# Fitting a minibinder to ADP-ribosylation/crystallin J1

This site on ADP-ribosylation/crystallin J1 from Chryseobacterium mixes tryptophans and other nonpolar residues with charged and polar ones, spread over loops and helices. A binder has to cover the greasy surfaces while leaving nearby charges with either a partner or access to water.

Target sequence: MKTTRLYRPVGEKEMVLIIENGYKEFPPRLEWQPIFYPVLDEDYASEIAEKWNTRDEFGNYLGFVTRFDVSEEAANQYPAQNVGARNHNELWVPSEELEAFNQAIVGNIEVIKVFVGNDFKGSTNTEIESLVSALKITTTNP

Starting minibinder, 66 residues: SEEAIREFIDEFRPRFRKAFEFLKARGYSRAKIEEFIRKFIENPGKIFGFTDEEIEEIVRRVFAEL

Here is the predicted structure of the unmutated complex.
């Protein structure tokens, strides 16, 4: 089966739900979130996680870069949308279609990087702490 | 600041325009689309350190463009 590789930056609250689902699915969107936005480029996901998620108190100042494969057939239903720079390419999955999109994920959702914000004070979730310890990106040139 | 507001709007302008057209094509009313775009502005706006008053100004300018 042909697959397309996609990425999604998430904060701690969404990451906890992914962990609780066994790394199989993204959680449902909230009522005011009509679109689920996986992205096509790892560098774009990393930019979002590092710039935005690390400053977001709701996500406990953590930016997880997740990676997953979805069937090419499912991905092709959503033409890529460019929303800025050349690599700012996303799929726009309507929230009511997310359940079906999740069923098209092949294998597990993987965490490949974690960015830690300056205001992060730790997590009470041991799996989150393990991911941070294992995957934290450390910059040596501020 | 006025410069920070303009930079924020310029950064996200392609997304706001595309989101409006995408949601309109799916049958959402303008009022509902504006509600969604407002929520989208609020979270990044708070992350950028904008006050509630500044966020309302951003929202006003964005809706004037749509």
């Amino acid at each position: 089966m042909k697959t397309t590789r996609l990425y999604r930056p998430v904060g701690e609250k969404e990451m906890v739900l992914i962990i609780e689902n066994g790394y199989k699915e993204f959680p449902p969107r909230l009522e005011w979130q009509p679109i689920f936005y996986p992205v096509l480029d790892e560098d774009y996901a990393s930019e979002i996680a590092e710039k935005w998620n690390t400053r977001d108190e709701f996500g406990n100042y953590l930016g997880f870069v997740t990676r997953f494969d979805v069937s090419e057939e499912a991905a092709n239903q959503y033409p890529a949308q460019n929303v800025g720079a050349r690599n700012h390419n996303e799929l726009w999955v309507p929230s009511e279609e997310l359940e079906a999109f999740n069923q098209a994920i092949v294998g597990n959702i993987e965490v490949i990087k974690v960015f830690v914000g300056n205001d992060f004070k730790g997590s009470t979730n041991t799996e989150i702490e393990s991911l941070v310890s294992a995957l934290k990106i450390t910059t040596t040139n501020p | 600041s006025e410069e920070a507001i303009r930079e924020f709007i310029d950064e996200f302008r392609p997304r706001f325009r595309k989101a409006f057209e995408f949601l309109k094509a799916r049958g959402y009313s303008r009022a509902k689309i504006e509600e969604f775009i407002r929520k989208f502005i609020e979270n990044p706006g708070k992350i950028f350190g904008f006050t509630d008053e500044e966020i309302e100004e951003i929202v006003r300018r964005v809706f004037a463009e749509l």

All structures and outcomes here are computed predictions, untested by experiment. Each step is compared with the parent, the best design so far, and mutations always refer to the binder.

## Helix 2 and the target's W52

The first step is P44F, at a helix 2 proline that rests against the target's W52. With it introduced, predicted affinity rises, and the variant becomes the parent. Phenylalanine touches the same tryptophan, probably offering more nonpolar surface, and a backbone without proline may also suit the helix.

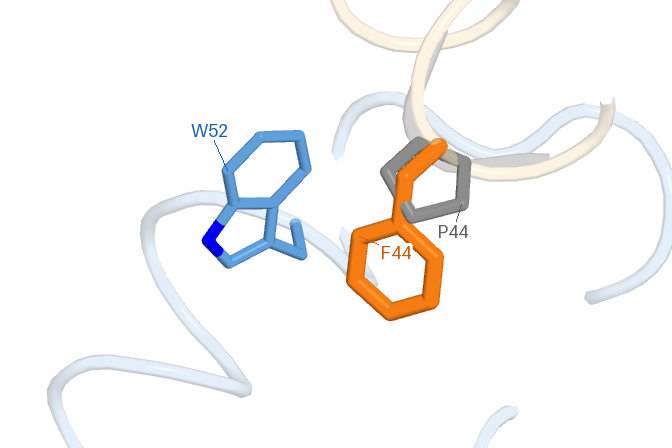
P44F beside the target's W52, with the old side chain gray, the new one orange and target residues blue. Throughout, dashed lines are the polar contacts of just the one model drawn; only those that persist from model to model count as bonds in the text.

F48A trims another side chain that touches the target's W52. The computed verdict is strongly beneficial, and the mutation is kept. Alanine still reaches W52, which suggests that the larger ring crowds this spot.

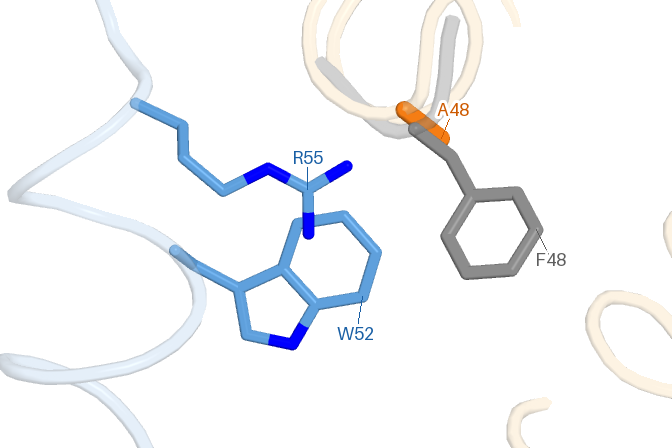
F48A with the target's W52 and R55.

I47Y replaces an isoleucine lying against the target's W52, R55 and D56. I'd call it a heavy loser for predicted binding, so isoleucine stays. Tyrosine keeps W52 and hydrogen-bonds to D56 but leaves R55. Elsewhere, binder F36 loses the target's W32 while binder Y28 gains its P34, so the bulky ring may be shifting the whole binder.

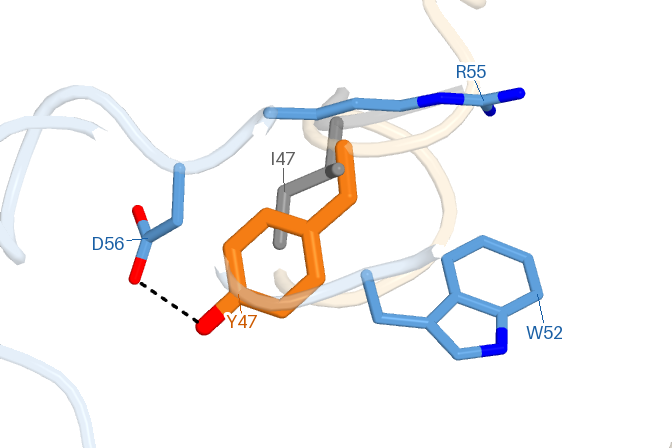
I47Y with the target's W52, R55 and D56.

## Helix 1, the target's loops and the neighboring W52 patch

The next step combines P14K, A19M and F63L. In the parent, P14 touches the target's V83, A19 touches its W92, and F63 on helix 3 makes no lasting contact. With these mutations, modelled affinity rises, and all three carry forward.

K14 retains V83 and hydrogen-bonds to the target's N82, including its backbone, while binder K18 gains a hydrogen bond to target Q81. M19 stays on W92, and L63 remains off the interface. The added polar contacts are a plausible cause, but no single mutation can take the credit.

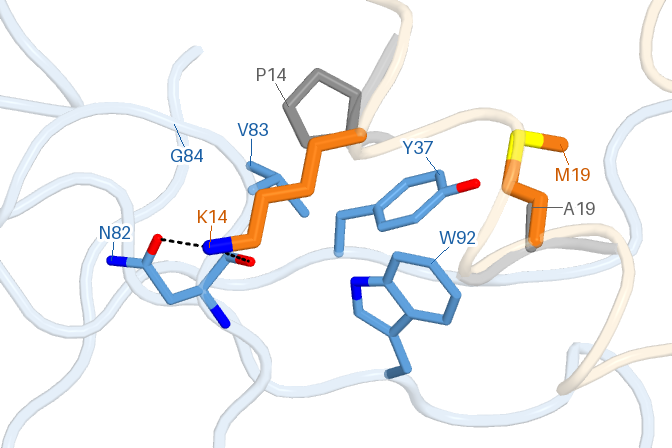
P14K and A19M with the target's Y37, N82, V83, G84 and W92.

F44I swaps the ring lying on the target's W52 for a branched aliphatic group. The predicted effect is inconsequential, and the parent keeps F44. Isoleucine also meets W52, so a nonpolar side chain apparently need not be aromatic here.

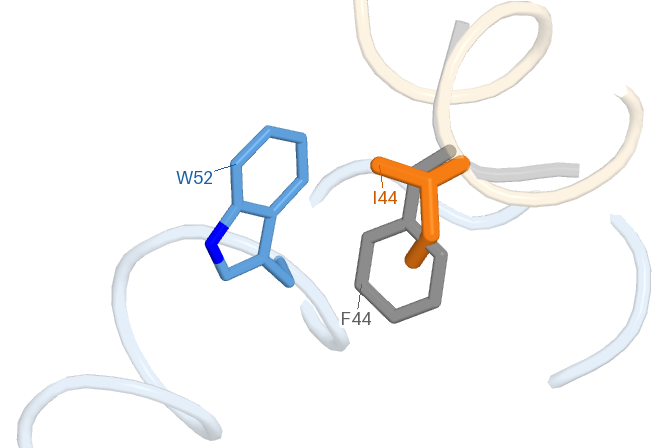
F44I beside the target's W52.

R15W replaces an arginine that forms a salt bridge with the target's E90, hydrogen-bonds to its Y44 and leans on its V83. I'd call this a major loss for expected binding, and it is dropped. Tryptophan touches target Y37 and V83 and hydrogen-bonds to E90, but that probably cannot repay the lost charge pair and Y44 bond.

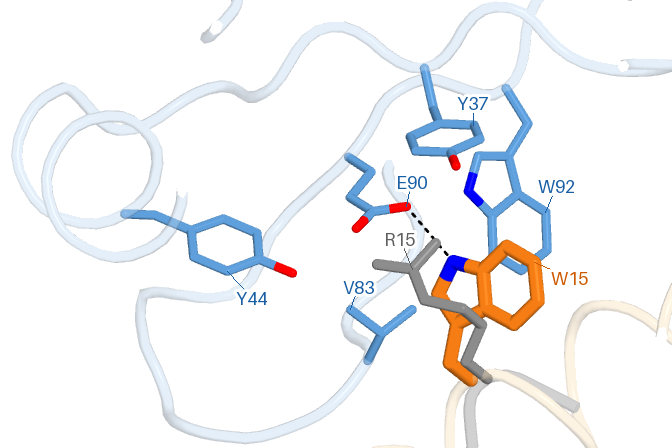
R15W among the target's Y37, Y44, V83, E90 and W92.

K18T, M19W and A48W come together. The parent's K18 contacts the target's Q81, N82 and W92, while M19 meets its W92 and A48 its W52. With the trio in place, predicted affinity falls sharply, and the parent stands.

T18 keeps only W92, W19 spreads onto target I35 and Y37, and W48 stays on W52. Binder Y28 gains target P34, but a salt bridge between binder E11 and target K51 disappears. Lost lysine contacts or excess bulk at either new tryptophan could be responsible.

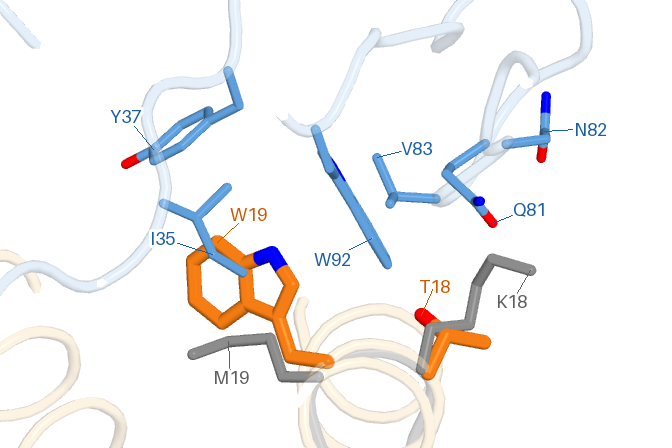
K18T and M19W with the target's I35, Y37, Q81, N82, V83 and W92.

## Around the target's P94, P34 and W92

R26E reverses the charge of an arginine that touches the target's P94 and pairs with its E96 and E97. The modelled verdict is inconsequential, and R26 stays. Glutamate gives up those contacts and sits near both acids, where water may screen the repulsion.

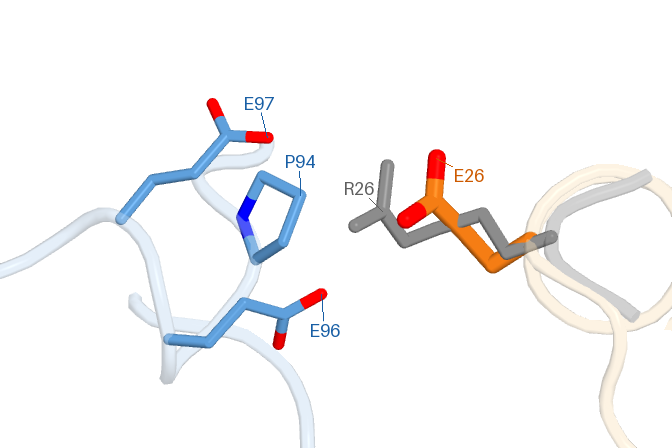
R26E near the target's P94, E96 and E97.

F36K alters a helix 2 ring that lies against the target's W32 and P34. I'd call it a loser for predicted binding, and it is set aside. Lysine reaches the same residues, but a flexible, charged chain probably covers them less well than a flat ring.

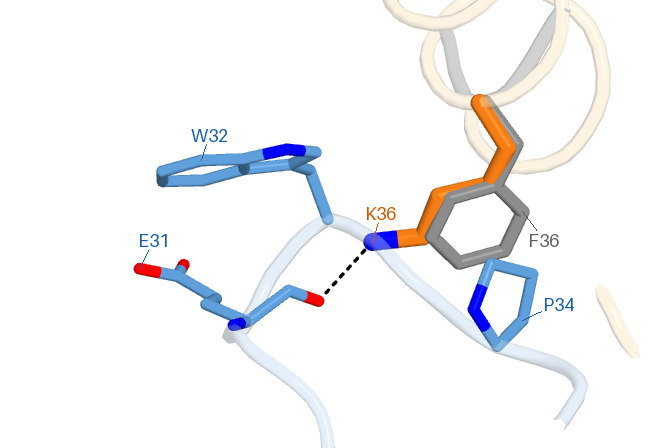
F36K with the target's E31, W32 and P34.

M19R puts a charge where methionine meets the target's W92. With it introduced, computed affinity drops steeply, so M19 remains. Arginine keeps W92, adds target Y37 and forms a salt bridge with target E90, and binder Y28 hydrogen-bonds to target E96.

However, the binder's E11, F12 and K14 lose their respective links to the target's K51, W52 and N82 backbone. Accommodating arginine seems to displace helix 1, at a cost the new salt bridge does not cover.

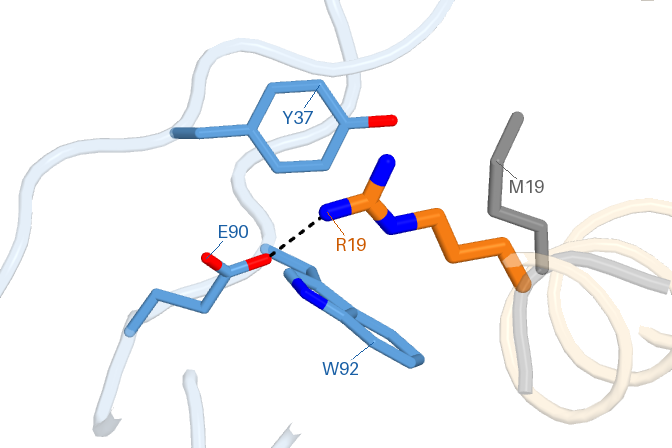
M19R with the target's Y37, E90 and W92.

## Nonpolar contacts across both helices

F12L, F22L and F44W change three phenylalanines at once. F12 and F44 touch the target's W52, and F22 spans its I35, W92 and P94. The predicted verdict is severely detrimental, and none is kept.

L12 has no stable contact, L22 holds only I35, and W44 remains on W52. Binder R15 gains target W92 but loses its bond to target Y44, and binder K18 fits less closely against target Q81 and N82. Reduced nonpolar coverage may be to blame, though crowding by W44 cannot be excluded.

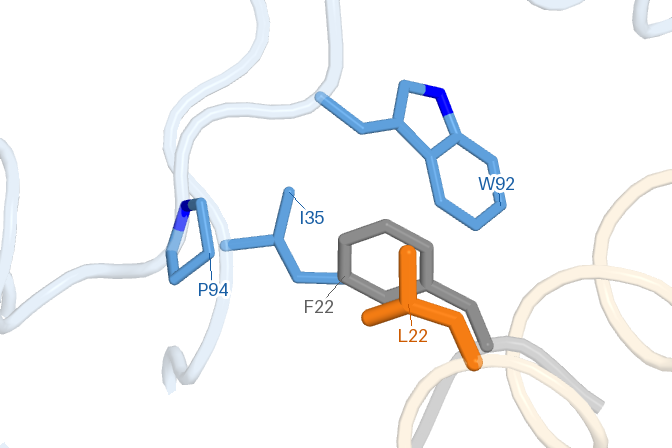
F22L with the target's I35, W92 and P94.

L23M replaces a leucine resting on the target's P34 and I35. I'd call it a large setback for modelled binding, and leucine stays. Methionine touches the same pair, binder M19 gains target I35 and Y37, and binder K18 bonds to the target's N82 backbone.

Meanwhile, the binder's E11, F12 and K14 lose the same links as with M19R. The local contacts do not explain the result, but leucine's branched shape may help seat helix 1.

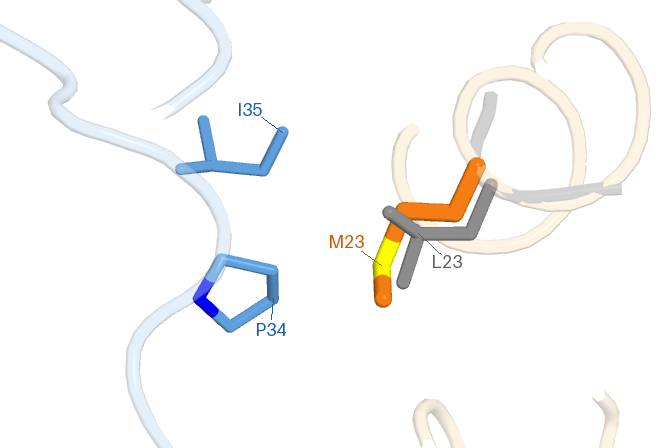
L23M against the target's P34 and I35.

F36Y adds a hydroxyl to the ring on the target's W32 and P34. With it introduced, predicted affinity holds steady, and F36 is retained. Tyrosine preserves both contacts, which, set beside the lysine result, suggests a preference for a ring.

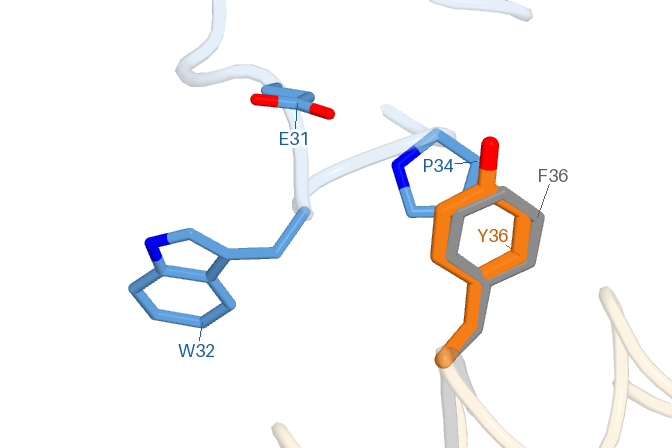
F36Y with the target's E31, W32 and P34.

## The charged flanks and the surface beside W92

R26L removes the charge that pairs with the target's E96 and E97, next to its P94. The computed effect is negligible, and the parent is unchanged. Leucine keeps only P94, so, as with glutamate, these salt bridges appear to be worth little.

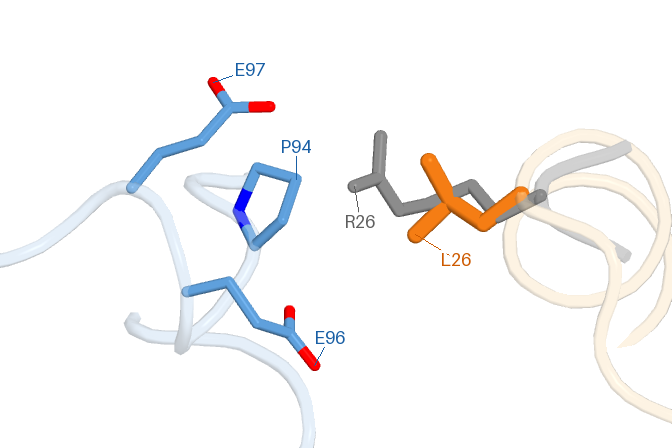
R26L near the target's P94, E96 and E97.

E11Q neutralizes the binder's partner for target K51. I'd call it neutral for predicted binding, and E11 stays. Glutamine loses the salt bridge and only grazes the target's W52 and V83. The ion pair may do little more than repay the cost of shedding water.

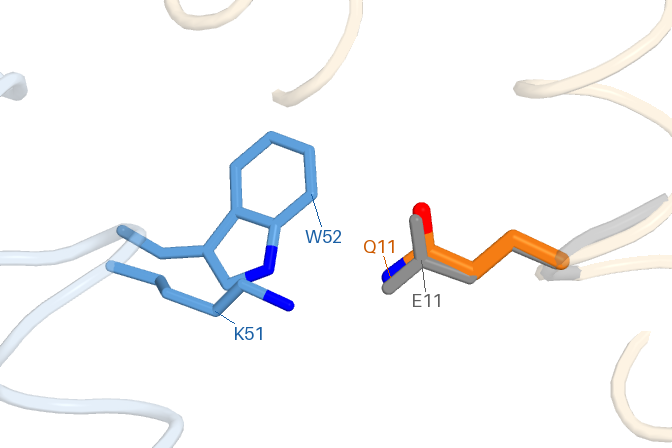
E11Q with the target's K51 and W52.

F22H puts a smaller, more polar ring where phenylalanine spans the target's I35, W92 and P94. With this mutation, expected affinity is about the same, and F22 stays. Histidine keeps I35 and W92 but lets go of P94, while binder R26 trades its salt bridge with target E97 for a hydrogen bond to the target's P34 backbone. A ring that reaches I35 and W92 may be enough.

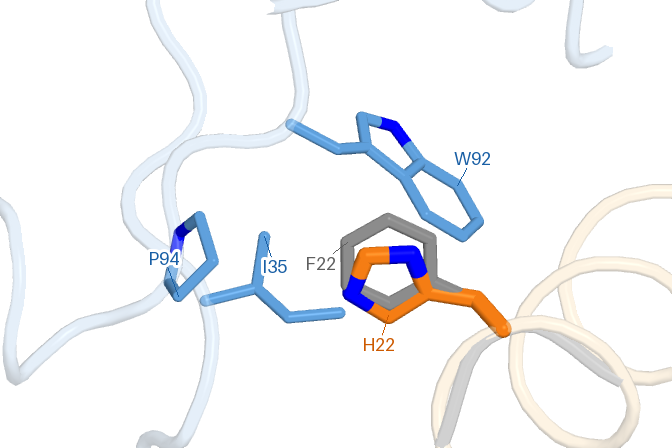
F22H with the target's I35, W92 and P94.

I47D places an acid where isoleucine meets the target's W52, R55 and D56. The modelled verdict is inconsequential, and it is not adopted. Aspartate keeps all these neighbors, and R55 may offset repulsion from D56. Given the tyrosine result, size seems to matter more here than polarity.

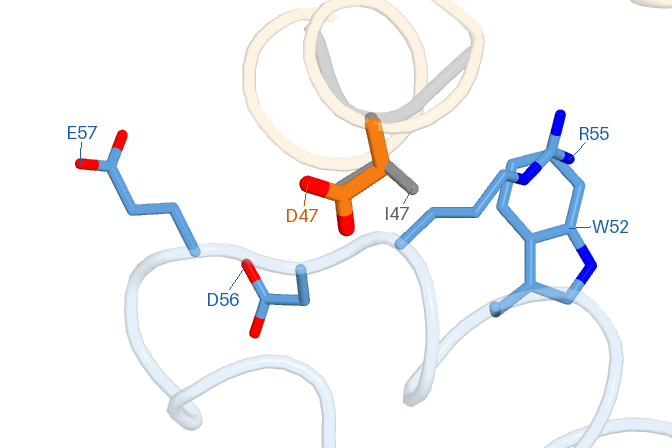
I47D with the target's W52, R55, D56 and E57.

F22W enlarges the ring that covers the target's I35, W92 and P94. I'd call it neutral for predicted binding, and the parent stands. Tryptophan holds the same contacts, while binder L23 loses touch with target I35, so the extra surface seems to bring no net gain.

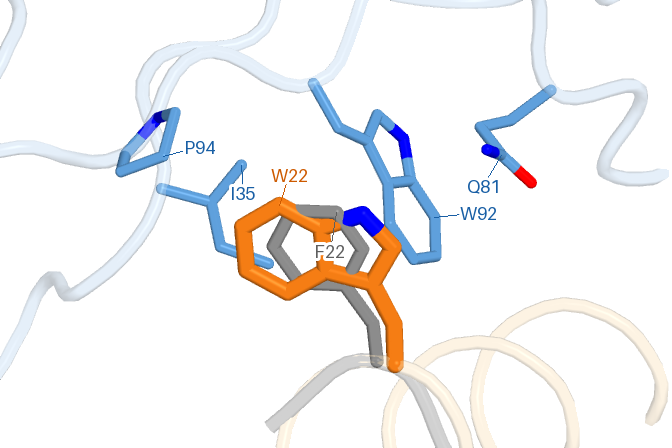
F22W with the target's I35, Q81, W92 and P94.

## The whole interface

The best design carries P14K, A19M, P44F, F48A and F63L. Its predicted binding is far better than that of the start, and its interface is modelled with confidence.

Final minibinder: SEEAIREFIDEFRKRFRKMFEFLKARGYSRAKIEEFIRKFIENFGKIAGFTDEEIEEIVRRVLAEL

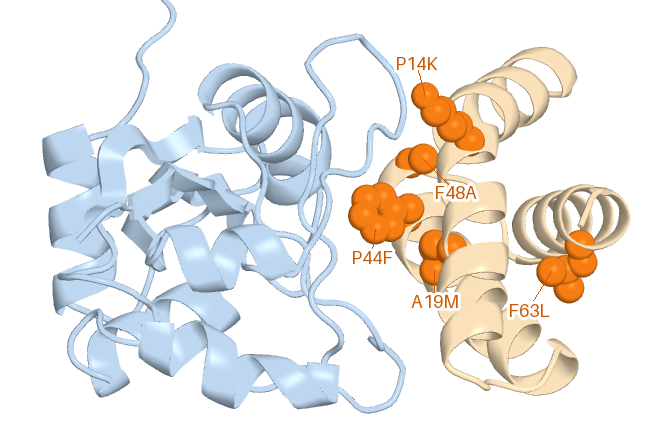
The final complex, with the target pale blue, the binder pale orange and side chains that differ from the start as orange spheres.

On helix 1, the predictions favor arginine at 15 to meet the target's E90 and Y44, and leucine at 23 against its P34 and I35. They also favor lysines at 14 and 18 near target N82 and methionine at 19 on target W92, though much of that evidence comes from combined mutations. Position 22 accepts aromatic rings of several sizes, while the charges at 11 and 26 each appear dispensable.

On helix 2, the predictions favor a ring at 36 over the target's W32 and P34. Around target W52, which binder F12 also touches, they favor phenylalanine or isoleucine at 44, a compact side chain at 47 and a small one at 48. They argue against bulky rings at 15, 47 and 48, positive charge at 19 and 36, and methionine at 23.